The target is holo-[acyl-carrier-protein] synthase from an Armatimonadota bacterium.

Target sequence: MVDGIGTDIIEIARVAAAIQRTRRFLPRVFTEAEVAYCQARGRPYQHYAGRFAAKEAVIKALGRAVPWRDIEILNDERGRPYCTLHGRASEIAAGRRFLISISHCELYSTATAVALVDEPAME

Starting nanobody, numbered sequentially along the chain: QVQLVESGGGLVQAGGSLRLSCAASGFTEEILLMAWYRQAPGKEREWVAAINLEINSTKYADSVKGRFTISRDNAKNTVYLQMNSLKPEDTAVYYCYVYSINSYWGQGTQVTVSA

Predicted complex (target, then binder):
Amino acid sequence: MVDGIGTDIIEIARVAAAIQRTRRFLPRVFTEAEVAYCQARGRPYQHYAGRFAAKEAVIKALGRAVPWRDIEILNDERGRPYCTLHGRASEIAAGRRFLISISHCELYSTATAVALVDEPAME
Amino acid sequence: QVQLVESGGGLVQAGGSLRLSCAASGFTEEILLMAWYRQAPGKEREWVAAINLEINSTKYADSVKGRFTISRDNAKNTVYLQMNSLKPEDTAVYYCYVYSINSYWGQGTQVTVSA
Repeated sequence: MVDGIGTDIIEIARVAAAIQRTRRFLPRVFTEAEVAYCQARGRPYQHYAGRFAAKEAVIKALGRAVPWRDIEILNDERGRPYCTLHGRASEIAAGRRFLISISHCELYSTATAVALVDEPAME
Repeated sequence: QVQLVESGGGLVQAGGSLRLSCAASGFTEEILLMAWYRQAPGKEREWVAAINLEINSTKYADSVKGRFTISRDNAKNTVYLQMNSLKPEDTAVYYCYVYSINSYWGQGTQVTVSA
């Protein structure tokens, strides 16, 4: 059952500037695995922006603020993004899983997150 | 000028051990993250282990957890990867990665694990 939806759009240049201007932004926002993925791509900032938008989308779908690093956006073998929650975010989202979609153009990245509950909601 | 110099790669039998080193020099800003990545032929570069100095955290990829140990020598600004119980699937080029204000990559060192 769908329990929430969130979307976000961000300028790739703004995320690049945040990383470049604020040296602690990257290690405070992104997990080591996320950095590995993005740094292996030909356009790292595009992929950082996509993950940042996806984290924002997940927060919106949850409706609760959580630490950035608790929301981990990775790609499967087929290149599809997926979300893993850790720590406080995992506790808050207990019983939920997330479907993630990320898209980008030259200047923008956007992401959508759908929160799903494996069991029907009790009324 | 920033330099990352990797060493310690080579050929080793399955079950053996290697220790990789990465000497970092020329940094004008505090180093915030030090890591090892690897890339096998025809595969994408993958994360192996990291020390996140900003949050004082050490993390490992599941595939190497319990076998590999990342460590740092603050006095020499050097990061190490102790690789034990090596398997043929650990065969790859291993890269040192350092983040301070920019991201820096080493040239890579080949690790080959024979059956």

However plausible they look, all structures and binding effects here are computed, not measured.

## Mutant 1

Is L32→M/Y97→R/Y99→N predicted to gain affinity?

Result: No, predicted affinity falls. In the starting binder, CDR1's L32 rests against target R23, R24 and P27, and CDR3's Y97 against V35. Y99, also in CDR3, lies along R23, L26 and P27 and hydrogen-bonds to the backbone of I19 and R23. The mutant has no reliable pose. Losing both aromatic rings may be costly, but no mutation is isolated.

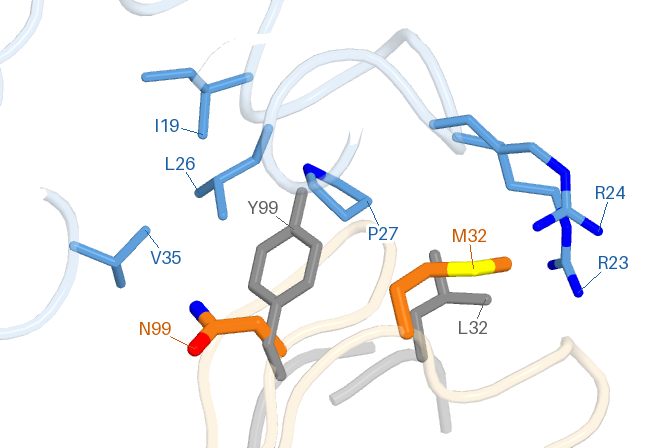
Y99→N and L32→M near target I19, R23, R24, L26, P27 and V35, with old side chains gray, new ones orange and target residues blue. Dashes in these pictures mark polar contacts in a single prediction; the description keeps to bonds found in a majority of the models.

## Mutant 2

Suppose we introduce E30→D/L33→I/I101→S. What happens to binding?

Result: It is predicted to improve, making this the incumbent. In CDR1, the shorter D30 keeps a backbone hydrogen bond to target R23 but loses the salt bridges to R23 and R24. Binder residue 33 shifts from target E32 to P27. CDR3's S101 still touches R23, and binder E29 now does too. These contacts do not clearly explain the gain.

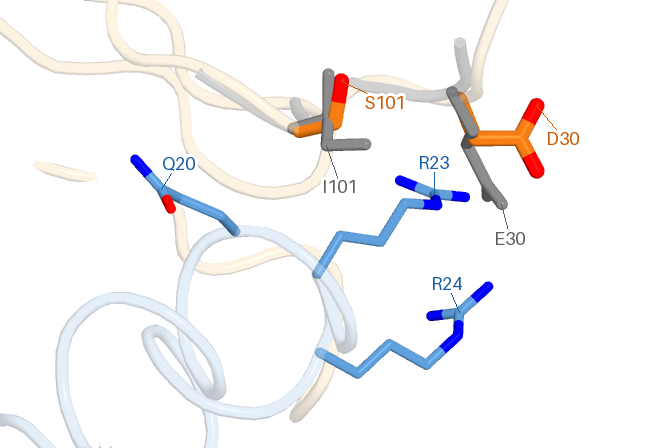
E30→D and I101→S beside target Q20, R23 and R24.

## Mutant 3

Should L32→K/Y99→F bind worse than the incumbent?

Result: Yes, far worse by prediction, with no dependable pose. Lysine brings positive charge to where leucine meets target R23 and R24. Phenylalanine keeps Y99's ring but lacks the hydroxyl that can bond to the target backbone. Either could hurt.

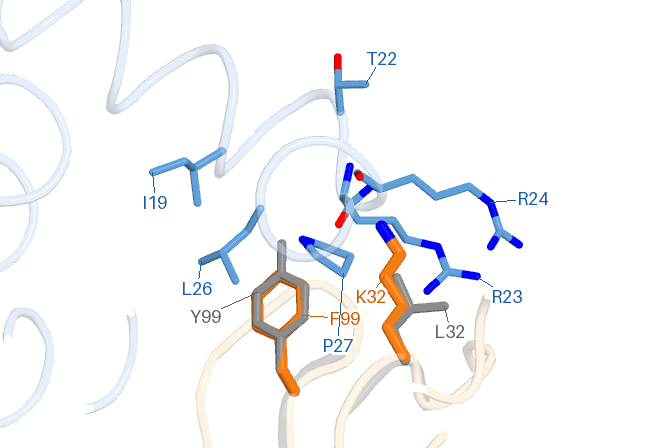
Y99→F and L32→K, overlaid on the incumbent's pose, near target I19, R23, R24 and P27.

## Mutant 4

Does N52→Q/E54→D make the binder less effective?

Result: Yes, much less, the prediction says. In CDR2, N52 hydrogen-bonds to target E32 and the backbone of P27, while E54 touches P27 and forms salt bridges with R24 and R28. The mutant cannot be placed with confidence. Both mutations preserve chemistry but alter length, suggesting that reach matters in this loop.

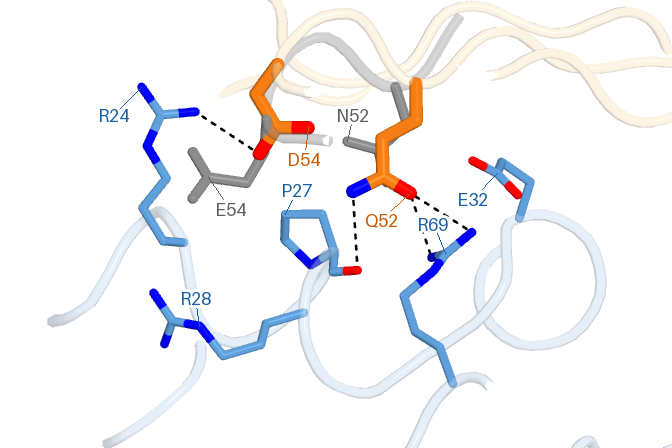
E54→D and N52→Q among target R24, P27, R28, E32 and R69.

## Mutant 5

Is N52→Q/S101→G a better binder than the incumbent?

Result: No, it is predicted to be far poorer, and its placement is uncertain. Glycine removes the binder's small side chain against target R23 and makes CDR3 more flexible. N52→Q recurs, so suspicion falls on a longer amide fitting badly between target P27 and E32, though it is never tested alone.

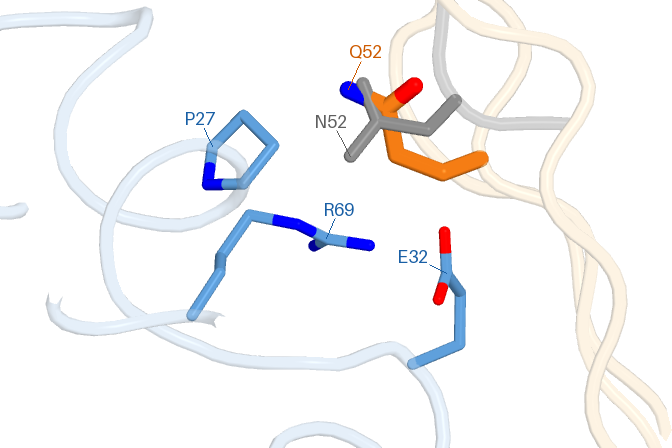
N52→Q beside target P27, E32 and R69.

## Mutant 6

With I33→K/N52→L/Y97→D, is binding tightened or loosened?

Result: Greatly loosened, by the look of the prediction. No convincing pose emerges. Charges replace the binder's I33, against target P27, and Y97, against V35 and Q39, while leucine cannot make N52's side-chain hydrogen bonds. Each mutation plausibly mismatches its surroundings.

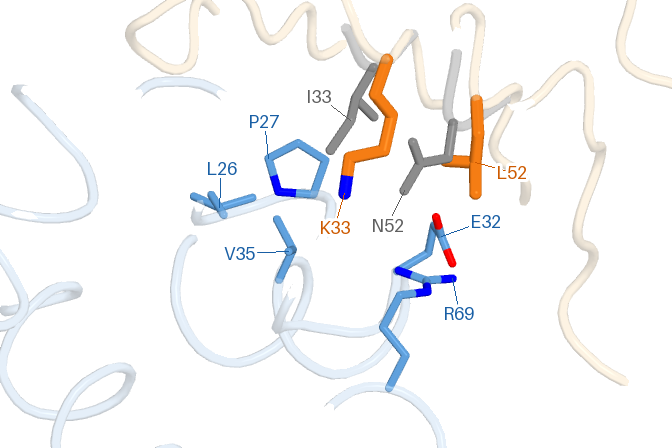
N52→L and I33→K, overlaid on the incumbent's pose, near target P27, E32, V35 and R69.

## Mutant 7

Does E54→V/Y99→I/S100→Q bring a gain in affinity?

Result: No, computed affinity drops, and the binding geometry is unresolved. Valine cannot form E54's salt bridges with target R24 and R28, and isoleucine lacks Y99's ring and hydroxyl. CDR3's S100 only grazes target R23, so it has less to lose.

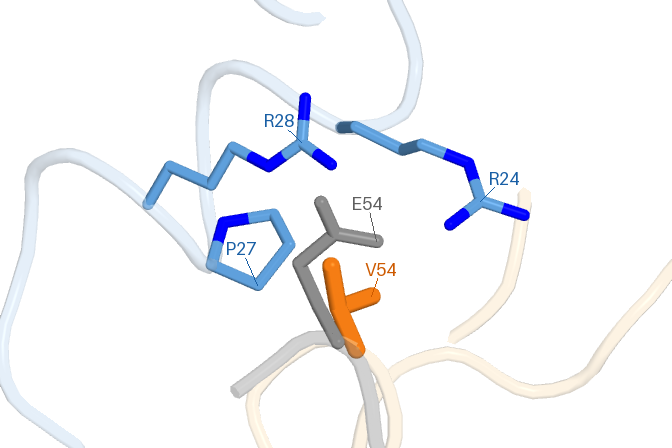
E54→V facing target R24, P27 and R28.

## Mutant 8

What would E54→I/S101→D/S103→T do to binding?

Result: It would probably weaken sharply, with no trustworthy pose computed. The binder again loses E54's charge beside the target arginines. Aspartate at 101 might suit target R23, but any benefit is hidden. Threonine adds a branch at CDR3's S103, which hydrogen-bonds to target Q39.

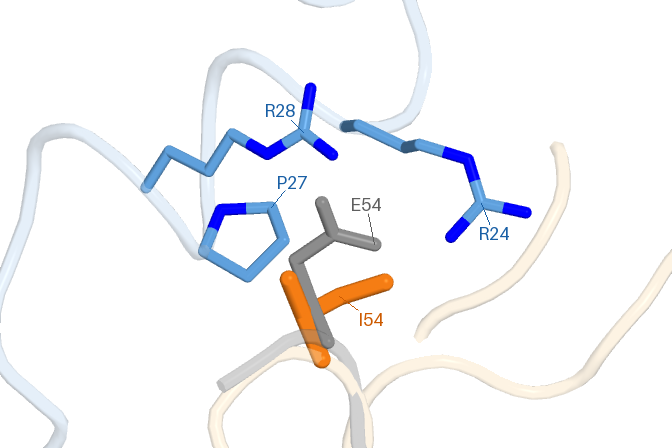
E54→I facing target R24, P27 and R28.

## Mutant 9

Would you expect Y99→K/S100→N to bind worse than the incumbent?

Result: Yes, it is modelled as much worse, without a settled pose. Lysine replaces the binder's ring against target L26 and P27 with a flexible chain and brings positive charge near R23. That seems a likelier cause than altering the lightly engaged S100.

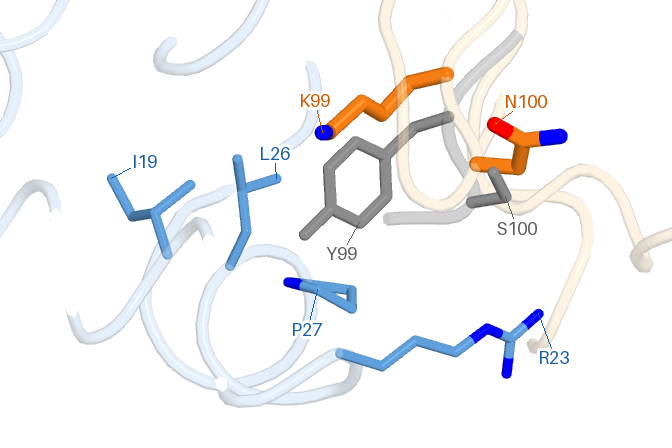
Y99→K and S100→N near target I19, R23, L26 and P27.

## Mutant 10

Does L32→F/S100→N render the binder less effective?

Result: Yes, far less in the model, which finds no secure placement. Phenylalanine is hydrophobic like binder L32, but may be too bulky against target R23, R24 and P27. S100→N appears again, however, so we cannot dismiss it as harmless.

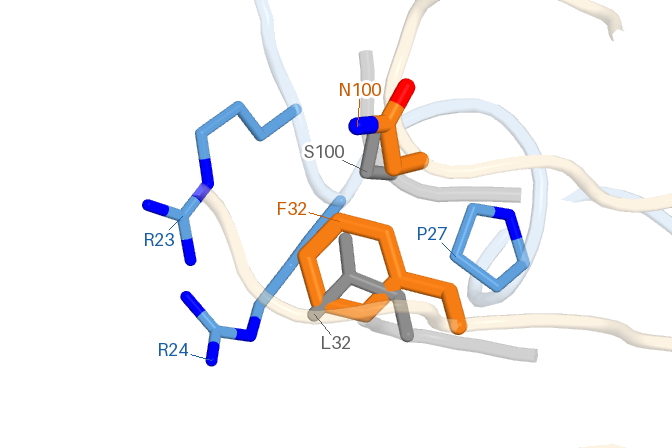
L32→F and S100→N beside target R23, R24 and P27.

## Mutant 11

Does I33→T/I55→F make a better binder than the incumbent?

Result: No, a much poorer one is predicted, in an undetermined pose. Threonine shrinks the binder's nonpolar surface against target P27. CDR2's I55 leans on target R69, and although rings can stack with arginine, this one may not fit.

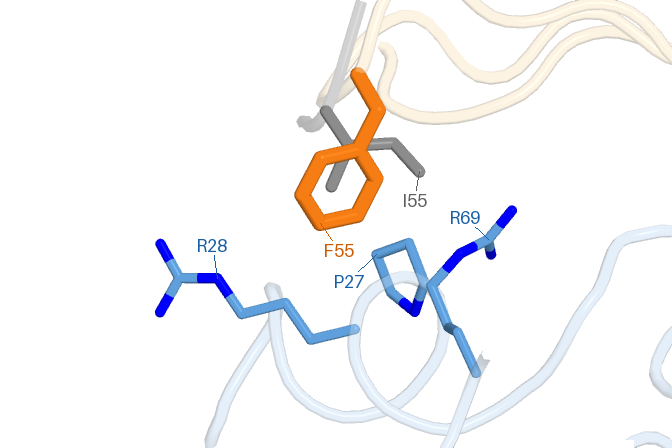
I55→F near target P27, R28 and R69.

## Mutant 12

Does L32→I/E54→G tighten or loosen binding?

Result: It loosens predicted binding considerably and leaves the pose in doubt. Isoleucine reshapes the binder's contact with target R23, R24 and P27. Glycine removes E54's side chain altogether, salt bridges included. Every mutant lacking that glutamate has lost ground, though always with other mutations present.

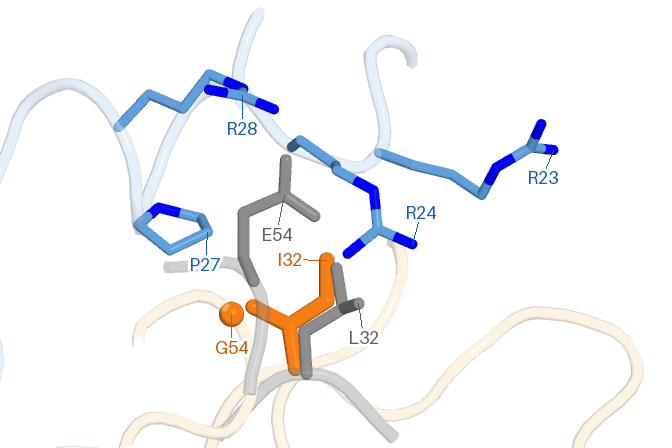
L32→I and E54→G near target R23, R24, P27 and R28.

## Mutant 13

Is E29→V/Y99→R an affinity-raising combination?

Result: No, predicted affinity falls steeply, and no credible pose is found. In the incumbent, CDR1's E29 forms a salt bridge with target R23. This mutant removes that acid and puts a positive charge at binder position 99, near the same arginine, so unfavorable electrostatics is a reasonable inference.

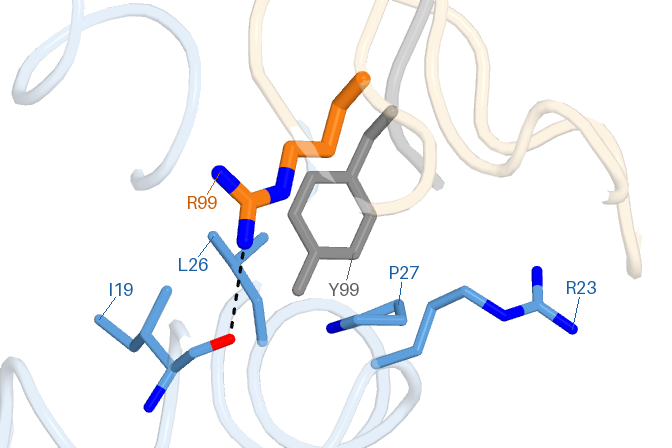
Y99→R beside target I19, R23, L26 and P27.

## Mutant 14

Suppose N52→D/S100→D enters the binder. How does binding respond?

Result: It is predicted to improve greatly, and this becomes the incumbent. D52 gives up asparagine's hydrogen bonds and sits close to the like charge of target E32, but gains a salt bridge with R69. D100 makes a backbone hydrogen bond to target R23, which serine only brushed.

The interface also shifts. Binder I33 moves from target P27 to V35, and binder E54 leaves P27. In the framework, binder Y37 reaches target A40, and W47 trades target E32 for target Y37. Added negative charge near the arginines plausibly outweighs the repulsion, but neither mutation can claim the gain alone.

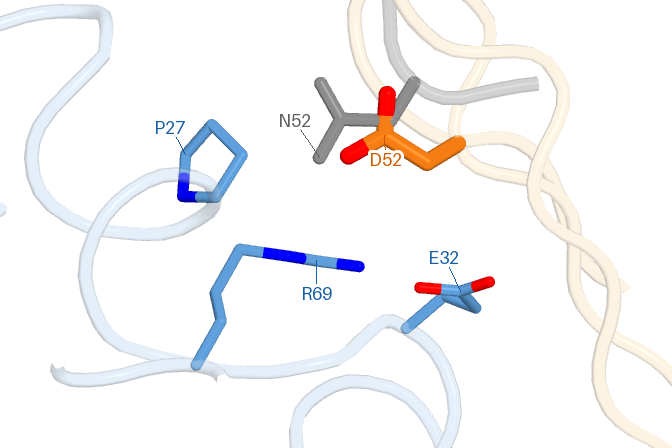
N52→D among target P27, E32 and R69.

## Mutant 15

Should K59→Y/Y97→F bind worse than the incumbent?

Result: Yes, it is expected to be far worse, and its pose is unreliable. CDR2's K59 lies against target E32 and A33 and forms a salt bridge with E72, which tyrosine cannot replace. That looks more serious than removing the hydroxyl of binder Y97, beside target Q39, though the two are not separated.

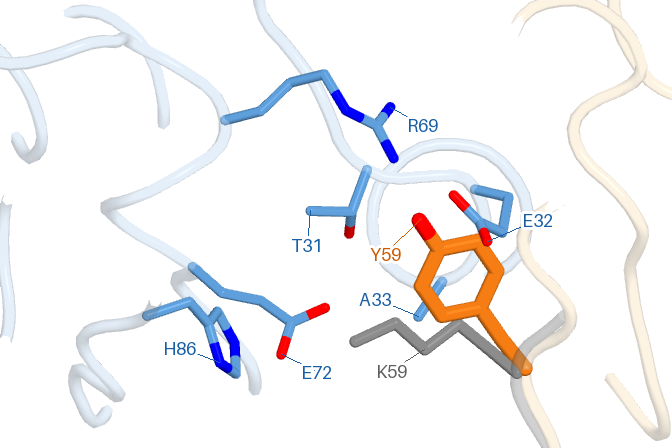
K59→Y, overlaid on the incumbent's pose, near target E32, A33, R69, E72 and H86.

## Mutant 16

Does T58→H/S103→N leave the binder less effective?

Result: No, it is predicted to be more effective and becomes the incumbent. CDR2's H58 keeps threonine's backbone hydrogen bond to target E32. N103 loses serine's hydrogen bond to target Q39 and hardly meets it. The contacts leave this gain unexplained.

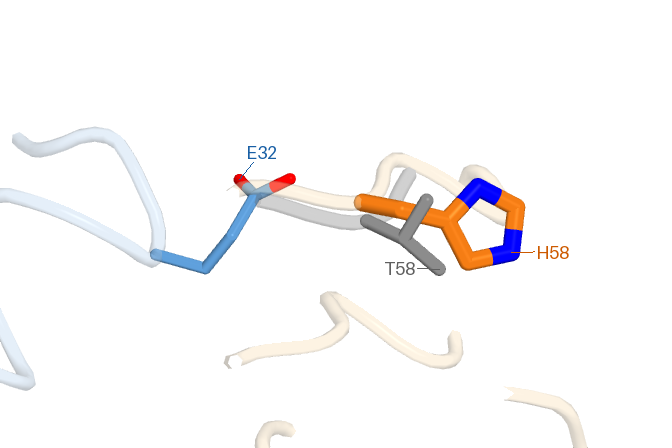
T58→H beside target E32.

## What the target wants

The best design overall is mutant 16, carrying E30→D/L33→I/N52→D/T58→H/S100→D/I101→S/S103→N. It has a confidently modelled interface and is predicted to bind far better than the starting nanobody.

Final sequence: QVQLVESGGGLVQAGGSLRLSCAASGFTEDILIMAWYRQAPGKEREWVAAIDLEINSHKYADSVKGRFTISRDNAKNTVYLQMNSLKPEDTAVYYCYVYDSNNYWGQGTQVTVSA

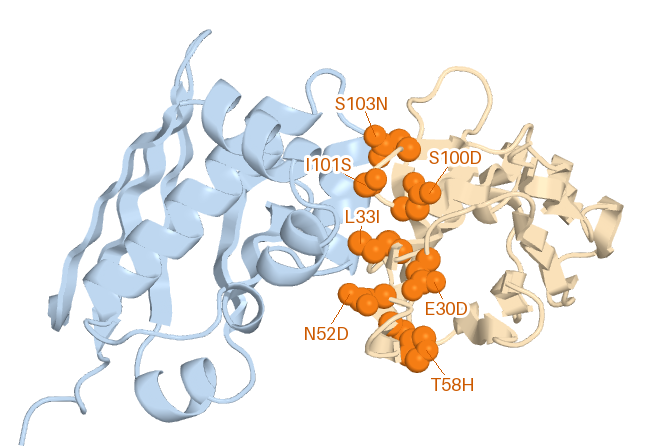
The final complex, with the target pale blue, the binder pale orange and side chains that differ from the start as orange spheres.

The predictions favor acidic side chains facing the target's arginines: binder E29 pairs with R23, D30 and E54 with R24, and D52 with R69, while D100 bonds to R23 through the backbone. Positive charge appears useful at binder K59, opposite target E72. Binder S57 and the backbone of H58 hydrogen-bond to target E32.

They also favor keeping the binder's nonpolar contacts: L32 against target R23 and R24, I33 against V35, Y97 against Q39 and Y99 against L26. Framework Y37 and W47 cover the target helix around A36. Small, polar S101 suffices beside target R23.

Since mutations always come in groups, the cautions are inferences. The predictions argue against replacing binder L32, E54, Y97 or Y99, even conservatively, against glutamine or leucine at 52, against losing K59, and against adding positive charge near target R23 and R24.